# Designing a minibinder for an archaeal HTH iclR-type domain-containing protein

The target was an HTH iclR-type domain-containing protein from Archaea.

Target sequence: MQKKWGTFCEIFGATPRNRALEFFLEMRGLDYTIGDIAKETGMNRATTYNTMEELIREEFIKPTRKVSGGQLYTLNLEKKEVKKLVEVFNKVLNKIVKNYK

Starting binder sequence: SEAERLVRRLLKAPPSEFTDEVLEFLDEFSPEETHAAMEYLMATSENPSRSRETRRIAHVYLVLFVRYALERKAEEEEEEEEEQ

Structure prediction before any mutation:
């Protein structure tokens, strides 16, 4: 069975919210459709839509541009709480790399 | 090193999931080579002298390399336990 989440979700729980946040933290600076997010996280479309709606309402995720495939969304790196989340994510990655043997 | 050369080639293209050919090549890396590739990617992603695009690509590949390395290590640990 292929695992659809990584270390962030292992630490904080593999809830739909955290699975979506981890995807954006991993793919920082890129934007995606809801369909892309569902595909890459392994969540069904209804769960993905509801999760994204919550994250957009909280301004953790923001819309960017529209393409022929639909509206694209990205991590809102200007929000203070998101910046802290990025810092935590980067520290976890750094520790994994430094401790790898 | 060969790991750094592979990483430099990957950084010239948009990020993508590893192909089977790339994964087979990585399976031949020693733990030291795997670690060196991750260190190179991490340093690149944090290097203010590199373009924003290069730093972003390096970050994405770092995440993919870390996932690969942890999966490989977990598989090796399972094999060692089964050999007991």

Nothing was measured at the bench; all structures and outcomes were computed predictions.

## 1. His35Leu + Arg67Thr

Binder His35 hydrogen-bonded to the backbone of target Val97 and lay against Val97 and Tyr100, while binder Arg67 touched target Trp5 and formed a salt bridge with Glu26. In the starting design, these changes seemed unfavorable to predicted binding. Leu35 made packing contacts only and Thr67 had no steady partner, so the lost polar interactions probably mattered. The starting design remained the current lead.

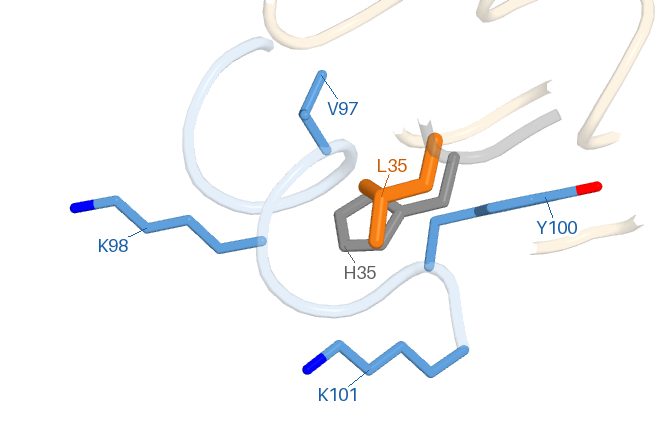
His35Leu, with the old side chain in gray, the new in orange, and target Val97, Lys98, Tyr100 and Lys101 in blue. Here and below, any dashes link polar atoms that lie close in one sampled model; only those that persist from model to model count as bonds in the text.

## 2. Met42Asp + Lys73Tyr

Binder Met42 rested on target Asn94 and Val97, and binder Lys73 grazed target Lys101. The pair shifted modelled binding sharply for the worse. The binder could not be placed reliably, perhaps because a carboxylate is costly to bury beside valine, although neither change was tested alone.

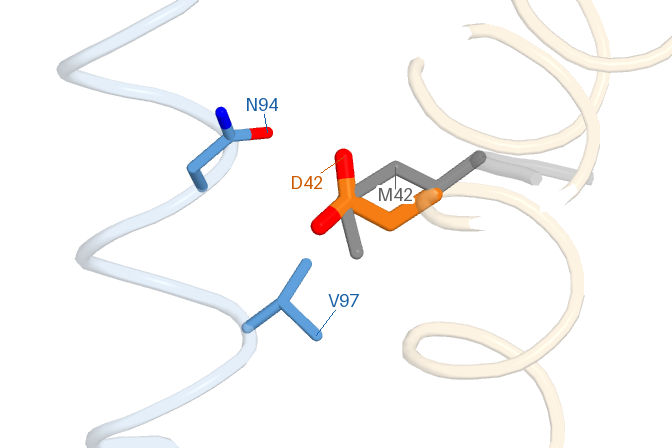
Met42Asp beside target Asn94 and Val97.

## 3. Pro31Ile + Glu39Ser

Binder Pro31 only just reached target Tyr100, and binder Glu39 leaned on target Val97. Introduced together, the changes had essentially no effect on predicted binding and were not kept. Ile31 settled against target Tyr100 and Lys101 while Ser39 largely let go of Val97, so gain and loss may have cancelled.

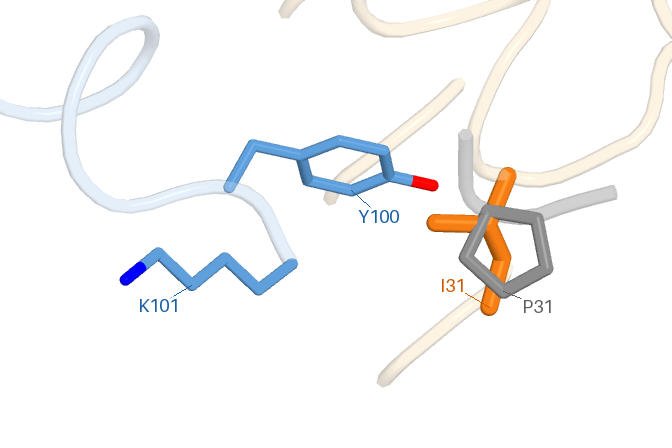
Pro31Ile beside target Tyr100 and Lys101.

## 4. Phe29His + Arg56Asn

Binder Phe29, in a loop, had no stable target contact, whereas binder Arg56 lay over target Gly29 and Leu30. The prediction was a far better binder, which became the current lead. Asn56 packed against target Arg28 and Gly29 and hydrogen-bonded to Arg28, while His29 stayed unengaged. A neutral amide plausibly suited this loop better than a second positive charge, but its contribution was not isolated.

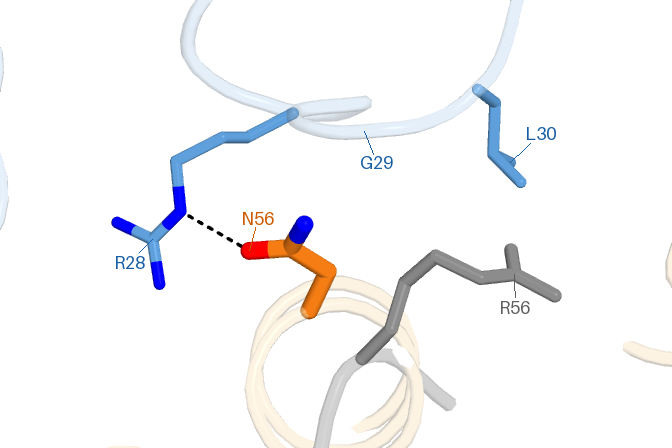
Arg56Asn beside target Arg28, Gly29 and Leu30.

## 5. His35Gln

Binder His35 bonded to the backbone of target Val97 and rested on Tyr100. For this variant, computed affinity declined steeply. Gln35 bonded to the backbones of target Val97 and Lys98 but gave up Tyr100, and binder Glu46 and Asn56 lost their hydrogen bonds to the target. An extra backbone bond apparently could not replace the packing of a ring.

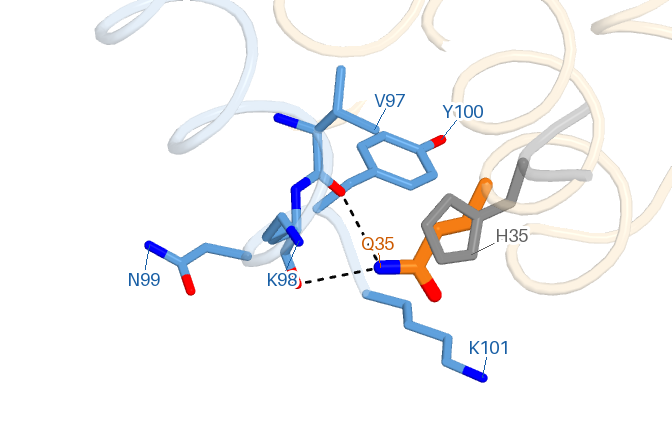
His35Gln beside target residues Val97 through Lys101.

## 6. His35Gln + His59Gln

Binder His35 engaged target Val97 and Tyr100, while binder His59 bonded to the backbones of target Leu25 and Glu26 and touched Arg28 and Phe89. With both replaced, modelled association seemed to deteriorate greatly. Gln35 behaved as before, and Gln59 contacted only target Arg28. Because His35Gln alone was already very damaging, the cost at position 59 remained uncertain.

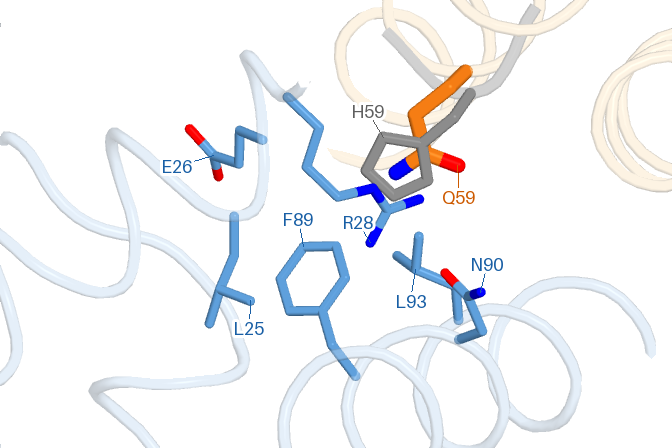
His59Gln among target residues including Leu25, Glu26, Arg28 and Phe89.

## 7. Val63Ala

Binder Val63 sat against target Glu26. In the current lead, alanine appeared unfavorable to predicted binding. Ala63 touched target Glu26 and Phe89, but binder Asn56 lost its hold on target Arg28 and Gly29. The smaller side chain may have let the helix settle differently.

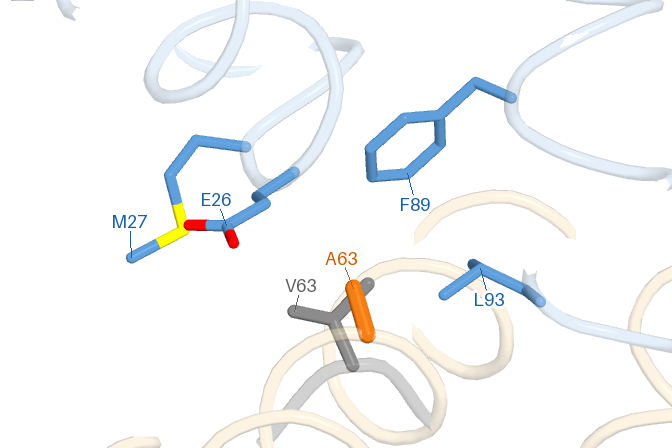
Val63Ala beside target Glu26, Met27, Phe89 and Leu93.

## 8. Leu62Val

Binder Leu62 contacted target Leu93 and Val97. Valine shifted computed binding favorably, and this variant became the current lead. Val62 kept only Leu93, but binder Met42 gained packing against target Asn90 and Leu93, and binder His59 gained a hydrogen bond to Asn90. Although a few other contacts disappeared, the shorter side chain probably let its neighbors fit more closely.

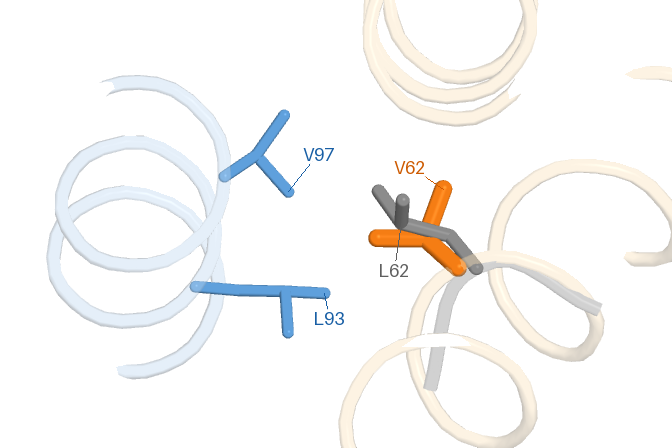
Leu62Val beside target Leu93 and Val97.

## 9. Met42Tyr + Val63Lys

Binder Met42 touched target Asn90, Leu93 and Asn94, and binder Val63 touched target Glu26, Met27 and Leu93. Together, the changes severely impaired predicted binding. No dependable arrangement of the complex emerged. A rigid ring and a partly buried charge could each have disturbed the packing around target Leu93.

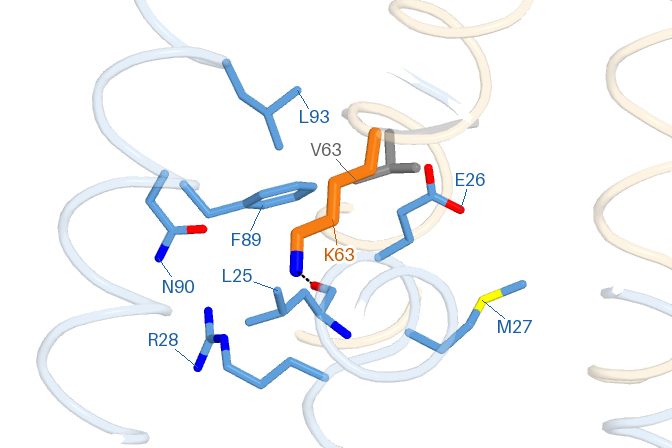
Val63Lys among target residues including Glu26, Met27, Phe89 and Leu93.

## 10. Arg55Lys

Binder Arg55 made only glancing contact with target Arg28. The prediction was no real change in binding, and arginine was retained. Lys55 was equally marginal, as might be expected of another long, positive side chain.

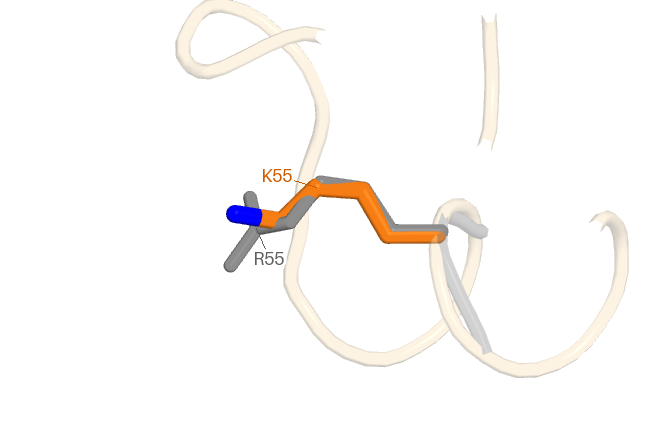
Arg55Lys, with no target residue near enough to be drawn.

## 11. Arg55Glu

This change reversed the charge of binder Arg55, which still skimmed target Arg28. Predicted affinity fell sharply, and the binder's placement became uncertain. So slight a contact did not explain this, especially as glutamate might have attracted Arg28. The tolerance of lysine suggested that positive charge mattered here in some other way.

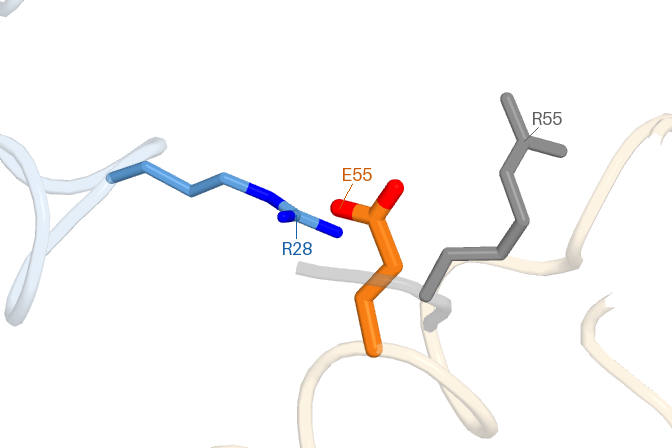
Arg55Glu laid onto the earlier design's pose, beside target Arg28.

## 12. Val60Leu

Binder Val60 nestled against target Met27 and Leu30. With leucine, modelled association seemed to deteriorate markedly. Leu60 kept only Met27, and binder Pro15 and Asn56 lost contacts with the target's Arg28–Leu30 loop. The longer side chain may have pushed that loop away.

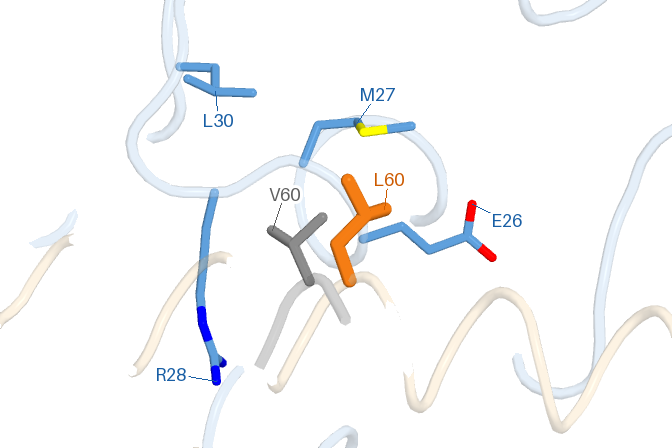
Val60Leu beside target Glu26, Met27, Arg28 and Leu30.

## 13. Val63Ile + Arg67Met

Binder Val63 lay against target Glu26, Met27 and Leu93, and binder Arg67 formed its salt bridge with Glu26. The pair appeared highly unfavorable to predicted binding. Ile63 traded target Met27 for Phe89, Met67 found no lasting partner, and binder His59 lost its bond to target Asn90. As in the first variant, the missing salt bridge was a likely factor, though added bulk at position 63 could have contributed.

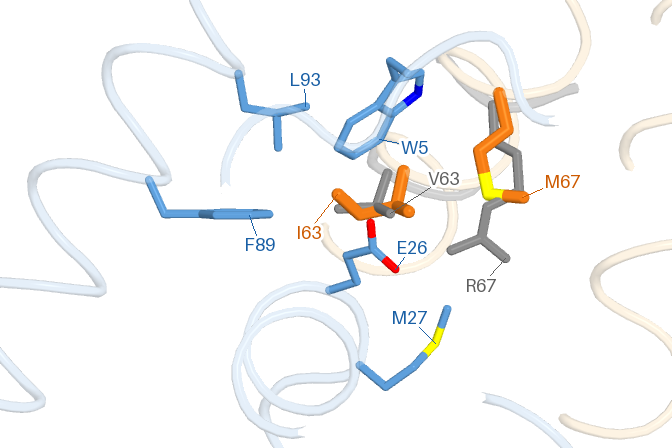
Val63Ile + Arg67Met beside target Trp5, Glu26, Met27, Phe89 and Leu93.

## 14. His35Trp + Val66Ile

Binder His35 engaged target Tyr100 and the Val97 backbone, while binder Val66 touched target Ile96. These changes shifted computed binding unfavorably. Yet Trp35 kept both interactions and added target Lys101, and Ile66 spread across target Leu93, Ile96 and Val97. The contacts did not account for the decline.

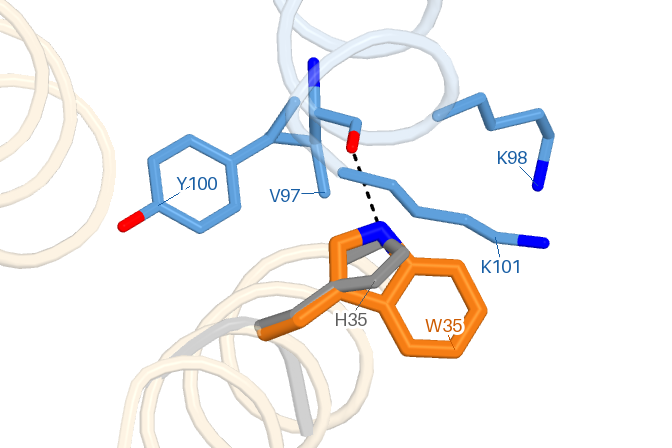
His35Trp beside target Val97, Lys98, Tyr100 and Lys101.

## 15. Ser45Trp

Binder Ser45 scarcely reached target Arg28. Introducing tryptophan greatly impaired predicted binding. Trp45 covered target Asn90 and Leu93 while binder Met42 lost both, suggesting that the indole displaced a better-fitting neighbor.

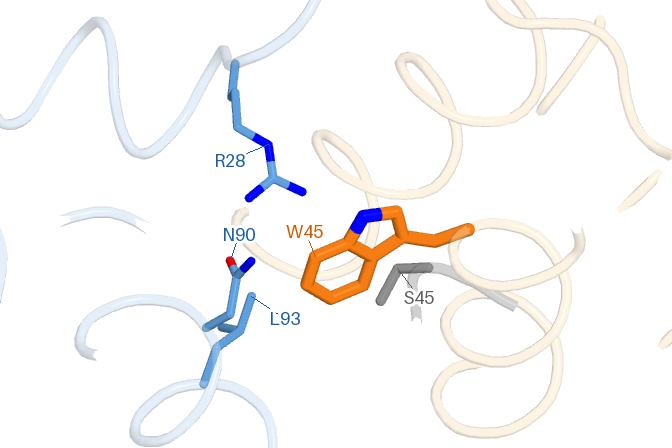
Ser45Trp beside target Arg28, Asn90 and Leu93.

## 16. His35Tyr + Val62Trp

Binder His35 met target Val97 and Tyr100, and binder Val62 rested on target Leu93. The prediction was a far worse binder, with no reliable docked structure. Crowding at position 62 would fit the earlier preference for valine over leucine, but the tyrosine may have shared the blame.

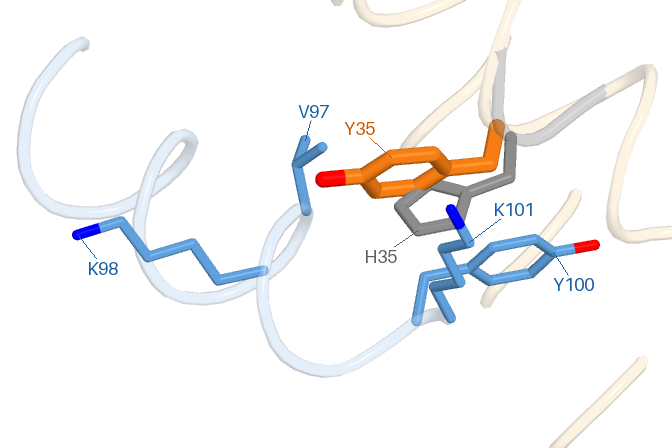
His35Tyr beside target Val97, Lys98, Tyr100 and Lys101.

## What this target wants from a binder

The best design was variant 8, carrying Phe29His + Arg56Asn + Leu62Val. It was predicted to bind far better than the starting design, through a confidently modelled interface.

Final binder sequence: SEAERLVRRLLKAPPSEFTDEVLEFLDEHSPEETHAAMEYLMATSENPSRSRETRNIAHVYVVLFVRYALERKAEEEEEEEEEQ

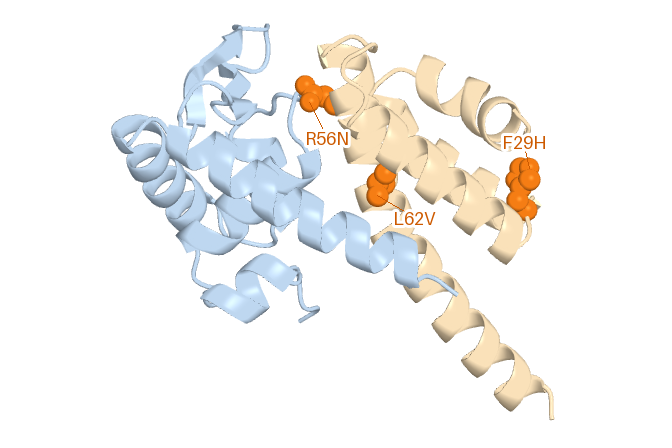
The final complex, with the target in pale blue, the binder in pale orange, and the side chains from Phe29His + Arg56Asn + Leu62Val as orange spheres.

The predictions favored a hydrophobic center of modestly sized side chains. Binder Met42, Val62, Val63 and Val66 covered the target helix around Leu93 and Ile96, while binder Val60 fitted target Met27 and Leu30. Size mattered in both directions: valine outperformed leucine at positions 60 and 62, and alanine at 63.

Around this center, they favored specific polar partners: binder His35 for target Tyr100 and the Val97 backbone, binder Asn56 for target Arg28, binder His59 for the target Leu25–Glu26 backbone, and binder Arg67 for the target Glu26 carboxylate. Support for the last three came from contacts and paired changes only. Binder position 55 accepted either arginine or lysine.

The predictions argued against glutamine at binder position 35, tryptophan at 45 and glutamate at 55 and, less certainly, against charges or large rings in the center. Extra contacts at one position were a poor guide to predicted affinity, particularly when neighbors lost theirs.